How does an antibody grip a largely helical surface where exposed hydrophobic side chains lie among charged and polar ones? It must cover the greasy patches while giving nearby polar groups a partner or access to water. This is the problem posed by a site on an RxLR effector protein from Phytophthora rubi. All structures here are modeled, and their effects on binding are estimates that no experiment has tested.

The target sequence: MSTLTSHHDDESLAKLIRAAKDVKETEKMASDLQKAQVSNWFVLKESPTDVKKWLGVKGKPSDTAEGLLYQRYVNDYEKVFGKLE

The starting antibody Fv: VH: DVQLQESGPSLVKPSQTLSLTCSVTGDSTGIDLWSWIRKFPGNRLEYMGYVSQGGATEYNPSLKSRISITRDTSKNQYYLDLNSVTTEDTATYYCANILQDYWGQGTLVTVSA VL: DIVLTQSPATLSVTPGNSVSLSCRASQSIKNRLHWYQQKSHESPRLLIKFASQLESGIPSRFSGSGSGTDFTLSINSVETEDFGMYFCQQRTLDSNTFGGGTKLEIK

Predicted starting complex, target first:
């Protein structure tokens, strides 16, 4: 069973993970957890719109780690499920 | 690019558990999700399910009671367990990424007394 | 689950001629239909995605059409390397199934 049971839990956990990436001692673990979380969102078929919000990429450079993860998610989502609109 | 290789026994007895390993090498450009597909002797293909790096799974409903797909991310290996097999589970088993543009070579598993 | 019915089961053709392969879905899948080729002793290869989008590296003699429930894979001027099995696959959010396949063989 996934540890991500609601969208509020998803967003809150994503914020914690991003914050942990700013701390040297937890940076590696948080990066791995972020990738795992994104992969689980794909299994749950979470929309790219929600993933964009949860990764916190709005208004930020597209070449950040989160920006790159979001782009990979959108590309794969569209290849498997097609464009949403 | 990625390379996938299936491994495991080629012969399994009825009622036992069929267990296979998919070893993945190379760099993925997509989300790391790995699936199992099988091809029966009559050339019918069946999607079995997939697992994410985070451990979430999705299974074909027809197999849900018997299937388990797991992973060991430190080894970059993904595992298929199919319980309570019968001769109808004789097939070539493939692992593939979720986009199905990278496939292993397949491994034939025969279920026979 | 969504059933895909491919016809014919076997199609014999002389190289140079054109063929069309049919895939029919048991309910509308919009354009979420993909085509694969599998030659003897090889893994499947993706040809067409989303009914009509040619995959990179696939010869332009392959094309796809259709939407909803009726889909067609066309091969213009079949070459000897094209013989083998052809499968359609649908991937909706709730379902992932393959058709029964069409064998393309030399006449």
């Amino acid at each position: 069973m996934s540890t991500l049971t609601s969208h509020h839990d998803d967003e809150s956990l994503a914020k914690l993970i991003r914050a942990a990436k700013d701390v040297k001692e937890t940076e590696k673990m948080a990066s791995d957890l972020q990738k795992a979380q994104v992969s689980n969102w794909f299994v749950l078929k979470e929309s790219p719109t929600d993933v964009k919000k949860w990764l916190g990429v709005k208004g930020k450079p597209s070449d950040t780690a989160e920006g790159l993860l979001y782009q990979r998610y959108v590309n794969d989502y569209e290849k498997v499920f097609g464009k949403l609109e | 690019d990625v390379q996938l290789q299936e491994s495991g026994p080629s012969l399994v007895k009825p009622s036992q558990t069929l267990s296979l390993t998919c070893s993945v090498t190379g760099d993925s450009t997509g989300i790391d999700l790995w699936s199992w597909i099988r091809k029966f002797p009559g050339n019918r293909l069946e999607y079995m399910g997939y697992v994410s790096q985070g451990g979430a799974t999705e299974y074909n409903p027809s197999l849900k009671s018997r299937i388990s797909i797991t992973r060991d991310t430190s080894k970059n290996q993904y595992y298929l367990d199919l319980n309570s097999v019968t001769t109808e589970d004789t097939a070539t088993y493939y692992c593939a990424n979720i986009l199905q543009d990278y496939w292993g070579q397949g491994t034939l598993v025969t279920v026979s007394a | 689950d969504i059933v895909l019915t491919q016809s014919p089961a076997t199609l014999s053709v002389t190289p140079g001629n054109s063929v069309s392969l049919s895939c029919r879905a048991s309910q509308s899948i919009k354009n979420r239909l993909h085509w694969y080729q599998q030659k003897s002793h090889e893994s499947p290869r993706l040809l067409i995605k989303f009914a009509s989008q040619l995959e990179s590296g696939i010869p332009s003699r392959f094309s796809g059409s259709g939407s909803g429930t009726d889909f067609t894979l066309s091969i213009n001027s079949v070459e000897t390397e094209d013989f083998g099995m052809y499968f359609c696959q649908q991937r909706t959010l709730d379902s992932n199934t393959f058709g029964g396949g069409t064998k393309l063989e030399i006449k």

Numbering is sequential along each chain. Each step edits the current lead, initially the starting design.

What does heavy p.Glu58Leu + light p.Phe50Lys do? Predicted affinity falls sharply. In the current lead, heavy Glu58 forms a salt bridge with target Lys45, and light Phe50 rests against target Lys79, Phe81 and Gly82. The variant cannot be placed reliably, but losing both a charge pair and an aromatic surface is a plausible cause.

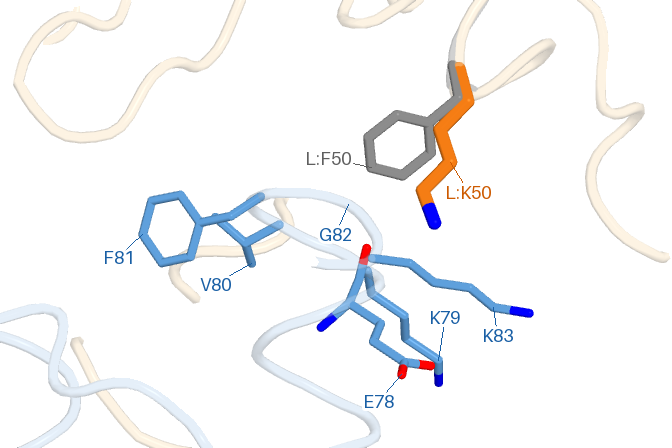
Light p.Phe50Lys is overlaid on the earlier pose near target Lys79 and Phe81, with the old side chain gray, the new orange and the target blue. Dashes in these pictures mark polar contacts in a single prediction; the description keeps to bonds found in a majority of the models.

How does light p.Arg32Gln + light p.Arg91Tyr fare? It is predicted to bind worse. Light Arg32 hydrogen-bonds to the backbone of target Phe81, while light Arg91 grazes target Lys79 and Val80. The new contacts are uncertain, though arginine may better suit the carbonyls at this helix end.

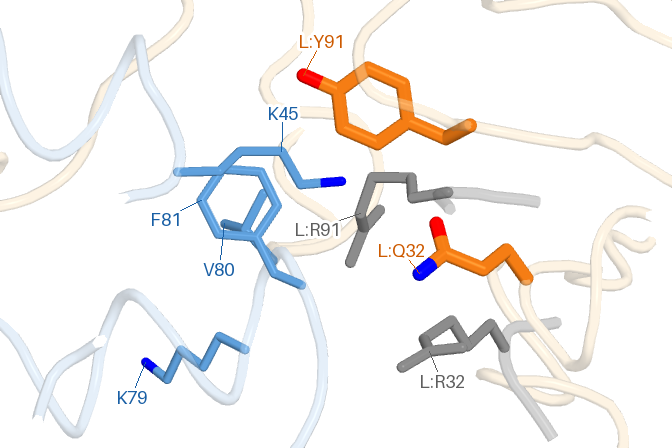
Light p.Arg32Gln + light p.Arg91Tyr appears with target Lys79, Val80 and Phe81.

What about light p.Phe50Arg + light p.Thr92Val + light p.Leu93Ile? Predicted affinity is far lower. All three original residues touch target Phe81, light Thr92 only faintly, and light Leu93 also holds target Lys45. With no dependable pose, disrupted packing around Phe81 remains an inference.

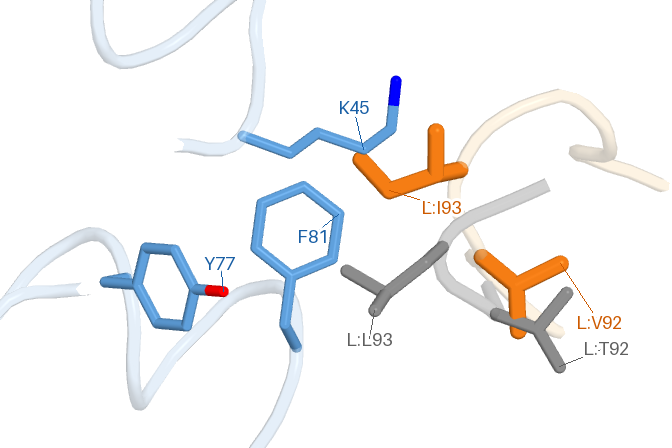
Light p.Thr92Val + light p.Leu93Ile is overlaid on the earlier pose beside target Lys45 and Phe81.

What follows from heavy p.Tyr50Arg + heavy p.Gln53Leu? Predicted affinity rises, and this becomes the current lead. Heavy Arg50 keeps the packing against target Val43, and heavy Leu53 keeps the backbone hydrogen bond to target Ser39. Other heavy residues gain hydrogen bonds to target Ser39 and Asn40 while losing contacts with target Phe42, Arg72 and Tyr73, so the benefit may be indirect.

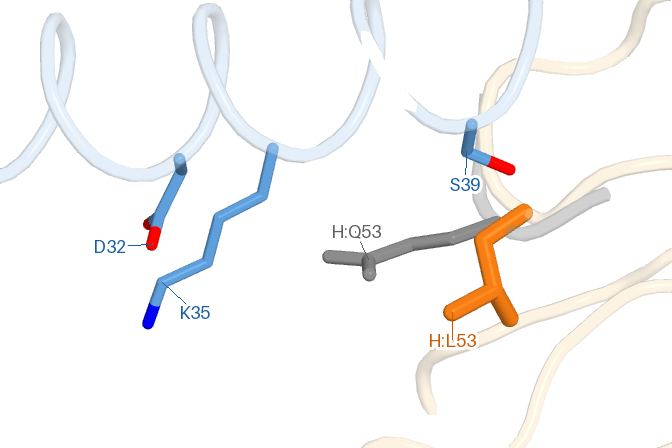
Heavy p.Gln53Leu is shown with target Asp32, Lys35 and Ser39.

How does heavy p.Gly55Asp + heavy p.Leu99Lys compare? The pair is predicted to destabilize the complex greatly. Heavy Gly55 makes a backbone hydrogen bond to target Asn40, and heavy Leu99 lies against target Lys79 and Val80. Charge may suit these spots poorly, although the new geometry is unresolved.

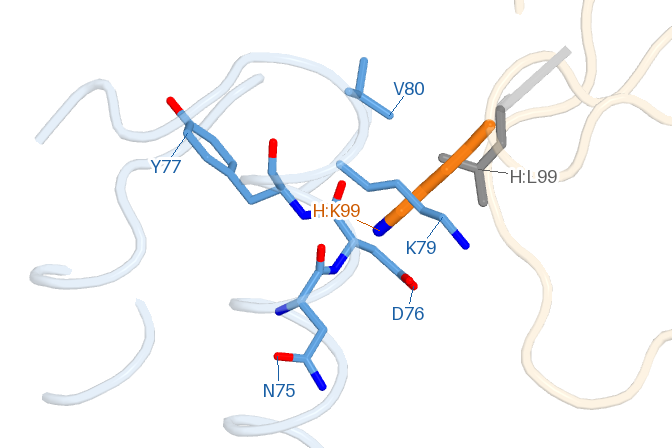
Heavy p.Leu99Lys is superimposed on the earlier pose near target Lys79 and Val80.

What happens with heavy p.Gly54Val + light p.Asp94Asn? Predicted affinity falls steeply. Heavy Gly54 only brushes target Ala36, Ser39 and Asn40, as light Asp94 does target Lys45. No trustworthy pose emerges, but valine could crowd or strain the CDR-H2 turn.

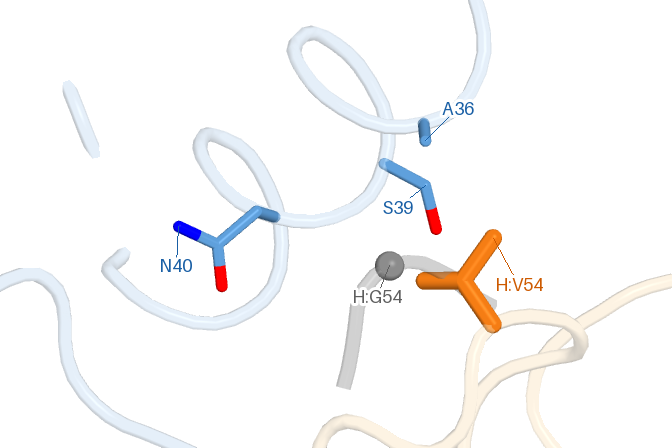
Heavy p.Gly54Val is drawn with target Ala36, Ser39 and Asn40.

And heavy p.Ser52Tyr + heavy p.Ile98Met + light p.Arg32Trp? This variant is predicted to bind far worse. Heavy Ser52 hydrogen-bonds to target Asn40 and light Arg32 to target Phe81, while heavy Ile98 has no steady partner. Bulky rings may disrupt those bonds, though their placement is uncertain.

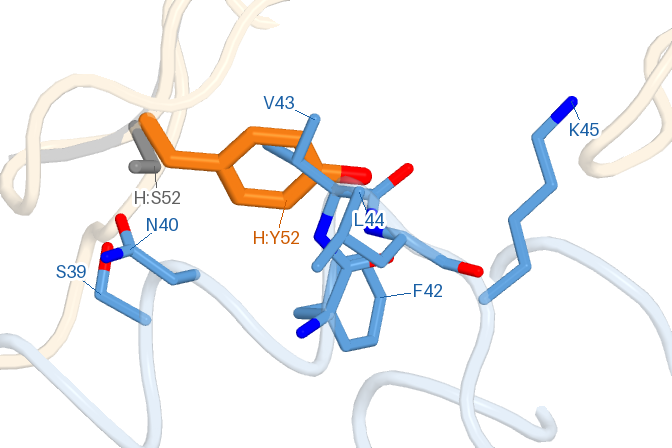
Heavy p.Ser52Tyr is laid onto the earlier pose by target Ser39, Asn40 and Val43.

What comes of heavy p.Thr29Asp + light p.Lys30Arg? The pair is predicted to be beneficial and is carried forward. Light Arg30 forms a salt bridge with target Glu85, where lysine had no lasting contact. Heavy position 29 lacks a steady partner before and after, so the bridge is a plausible explanation, though neither edit is tested alone.

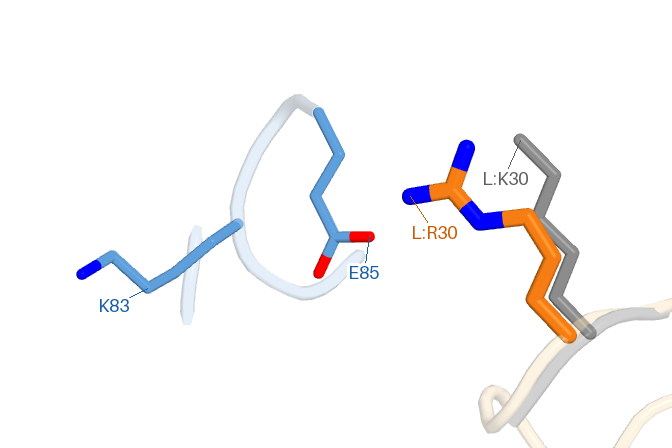
Light p.Lys30Arg appears beside target Lys83 and Glu85.

Where does heavy p.Arg50Tyr + heavy p.Gly54Ile take the design? Predicted affinity is much lower. Heavy position 50 still touches target Val43, and heavy Ile54 packs against target Ala36 and Asn40. However, heavy positions 52, 54 and 55 all lose hydrogen bonds to Asn40, suggesting that added packing cannot replace this polar network.

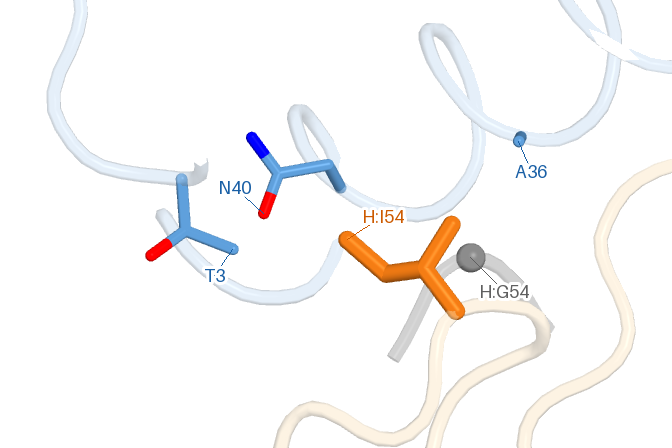
Heavy p.Gly54Ile is shown with target Ala36 and Asn40.

What is the effect of heavy p.Asp32Thr + heavy p.Glu58Asp + light p.Leu93Pro? The edits are predicted to stabilize the complex, and they join the current lead. Heavy Asp58 retains the salt bridge to target Lys45, and light Pro93 keeps a backbone hydrogen bond to that lysine and packing against target Phe81. Heavy position 32 loses its hydrogen bond to target Ser39, while heavy Ile98 gains packing against target Phe42. No single edit can take the credit.

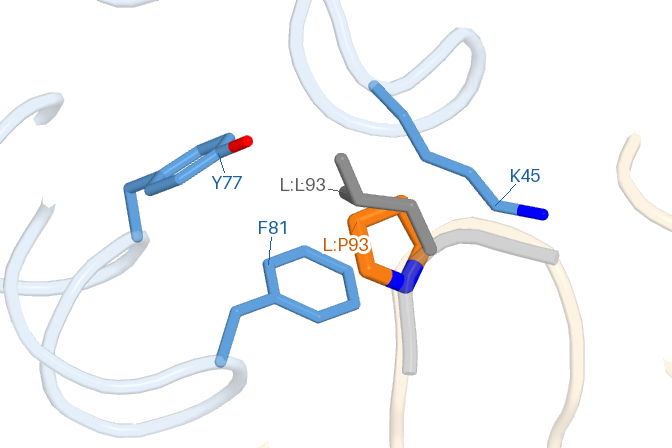
Light p.Leu93Pro is drawn with target Lys45, Tyr77 and Phe81.

How about heavy p.Leu53Trp + light p.Arg32Phe + light p.Pro93Met? Predicted affinity falls. Heavy Trp53 reaches target Asp32 and Lys35, and light Met93 adds packing against target Lys45. Yet hydrogen bonds to target Ser39, Val80 and Phe81 disappear, which may outweigh those gains.

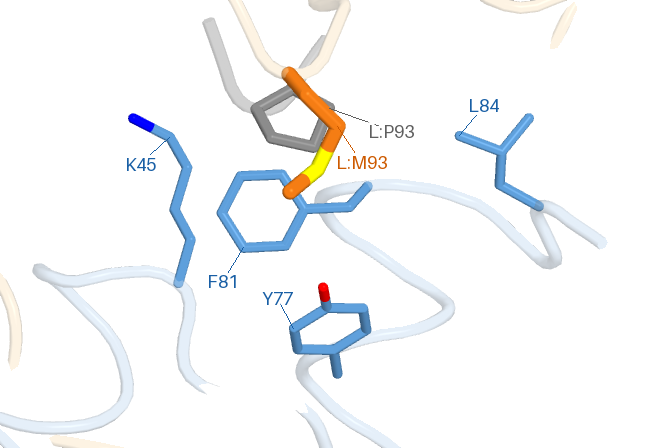
Light p.Pro93Met appears with target Lys45, Tyr77, Phe81 and Leu84.

What does heavy p.Ile98Leu + light p.Pro93Ala bring? The step is predicted to be strongly deleterious. Heavy position 98 loses target Phe42, and light position 93 loses target Phe81 while still holding target Lys45. Heavy Leu99 picks up Phe42 but leaves target Lys79, so side-chain shape appears to matter beyond hydrophobicity.

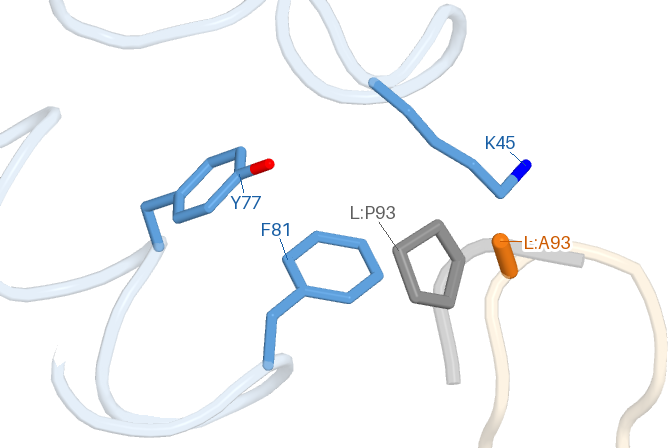
Light p.Pro93Ala is shown near target Lys45, Tyr77 and Phe81.

How does heavy p.Arg50Asn + heavy p.Thr57Trp + light p.Phe50Lys perform? It is predicted to bind much worse. The step replaces heavy residues touching target Val43 and Leu44, along with the light-chain ring against target Lys79 and Phe81. Without a reliable pose, the contacts cannot apportion the loss.

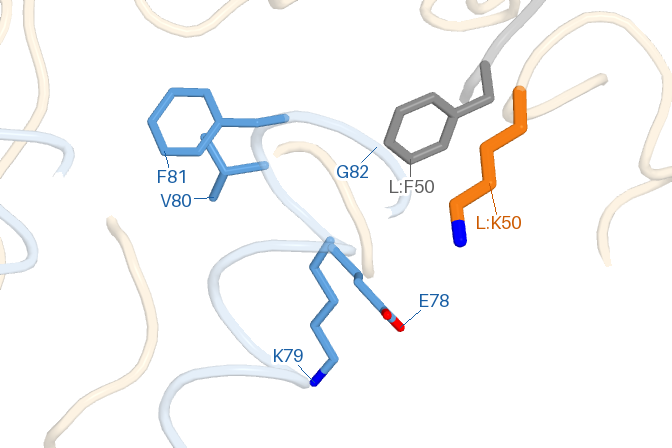
Light p.Phe50Lys is drawn with target Lys79, Phe81 and Gly82.

What results from heavy p.Leu53Pro + heavy p.Leu99Glu? Predicted affinity is lower. Heavy Pro53, lacking a backbone NH, loses the hydrogen bond to target Ser39. Heavy Glu99 still touches target Val80 but gives up packing against target Lys79 without forming a salt bridge.

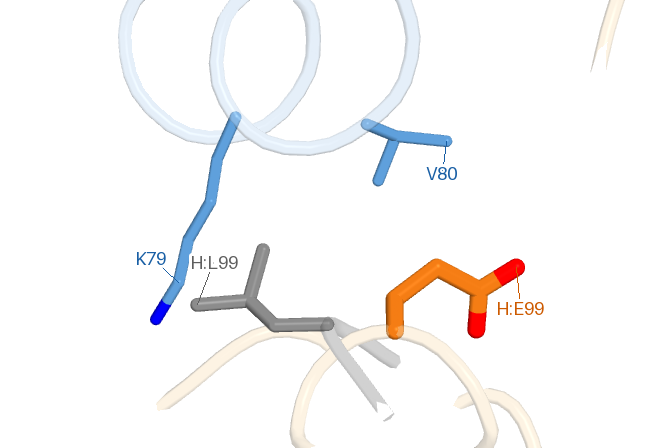
Heavy p.Leu99Glu appears beside target Lys79 and Val80.

What about heavy p.Gly54Asp + light p.Arg91Glu? Predicted affinity falls a long way. Heavy Gly54 hydrogen-bonds to target Asn40, and light Arg91 to the backbone of target Lys79 and Val80. The variant's pose is doubtful, but glutamate cannot replace arginine as a hydrogen-bond donor.

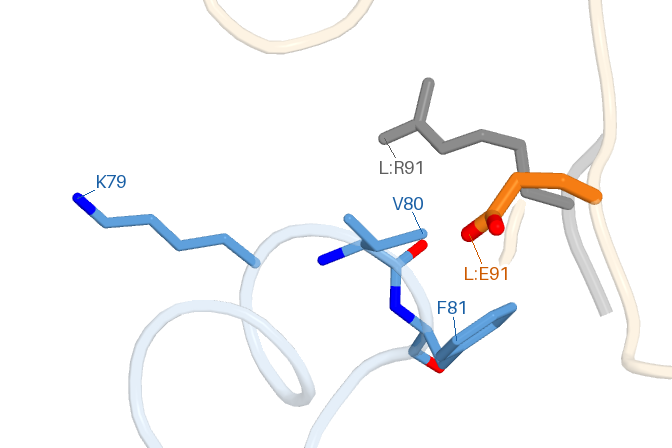
Light p.Arg91Glu is overlaid on the earlier pose near target Lys79, Val80 and Phe81.

How does heavy p.Ile31Gln + heavy p.Ser52Met + heavy p.Gly54His turn out? It is predicted to destabilize the complex severely. Heavy Ile31 rests against target Lys35 and Arg72, and heavy Ser52 and Gly54 hydrogen-bond to target Asn40. Larger residues may not fit there, though their contacts cannot be assigned.

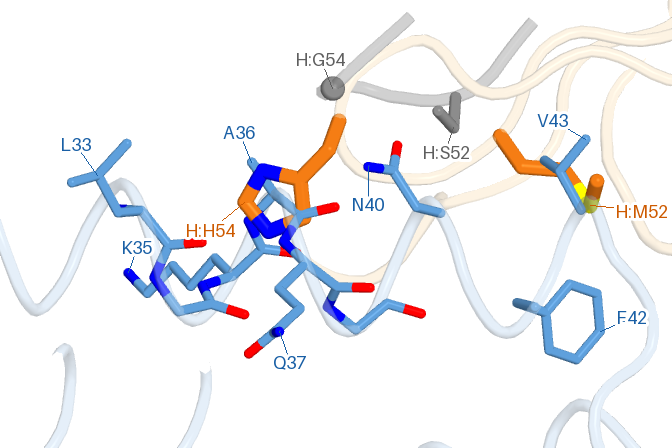
Heavy p.Ser52Met + heavy p.Gly54His is superimposed on the earlier pose by target Ala36, Asn40 and Val43.

What does heavy p.Leu33Ile + light p.Arg30Glu do? It is predicted to be roughly neutral, and the current lead stays. Heavy Ile33 packs against target Phe42 and Val43, which leucine only skims, while light Glu30 loses the bonds to target Lys83 and Glu85. The effects may cancel, or both may be small.

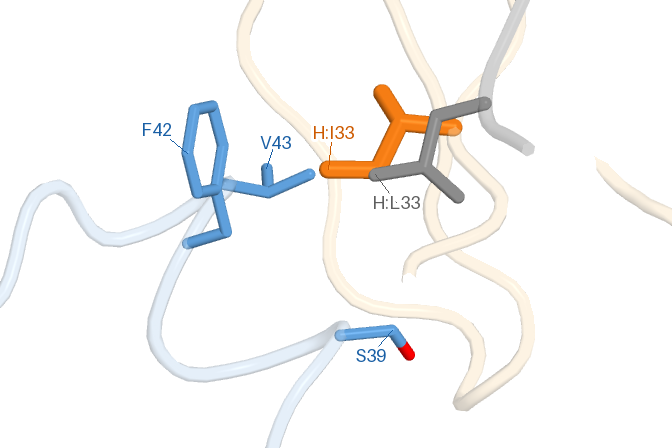
Heavy p.Leu33Ile is shown with target Ser39, Phe42 and Val43.

The best design overall combines heavy p.Thr29Asp + p.Asp32Thr + p.Tyr50Arg + p.Gln53Leu + p.Glu58Asp with light p.Lys30Arg + p.Leu93Pro. Its predicted affinity is far higher than the starting design's, with moderate confidence in the modeled interface.

Its sequence: VH: DVQLQESGPSLVKPSQTLSLTCSVTGDSDGITLWSWIRKFPGNRLEYMGRVSLGGATDYNPSLKSRISITRDTSKNQYYLDLNSVTTEDTATYYCANILQDYWGQGTLVTVSA VL: DIVLTQSPATLSVTPGNSVSLSCRASQSIRNRLHWYQQKSHESPRLLIKFASQLESGIPSRFSGSGSGTDFTLSINSVETEDFGMYFCQQRTPDSNTFGGGTKLEIK

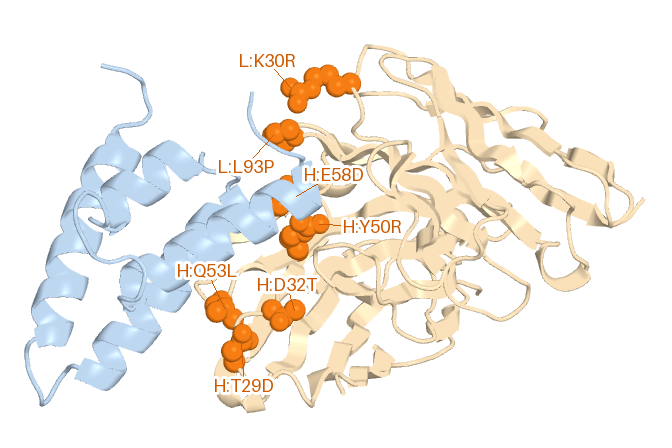
The final complex shows the target in pale blue, the binder in pale orange and side chains changed from the start as orange spheres.

For this target, the predictions favor small residues, heavy Ser52 and Gly54, hydrogen-bonding to target Asn40. They favor hydrophobic packing from heavy Ile98 on target Phe42, heavy Leu99 on target Lys79 and Val80, and light Phe50 and Pro93 on target Phe81. Heavy Arg50 and Leu53 add packing on target Val43 and Ala36, respectively.

Around these patches, the favored design pairs heavy Asp29 with target Arg72, heavy Asp58 with target Lys45, and light Arg30 with target Glu85, while light Arg32 and Arg91 donate hydrogen bonds to the target backbone from Lys79 to Phe81. Because every step combines edits, these preferences remain inferences. The predictions argue against bulk at heavy 52 or 54, charge at heavy 99 or light 50, and removing the arginines at light 32 and 91.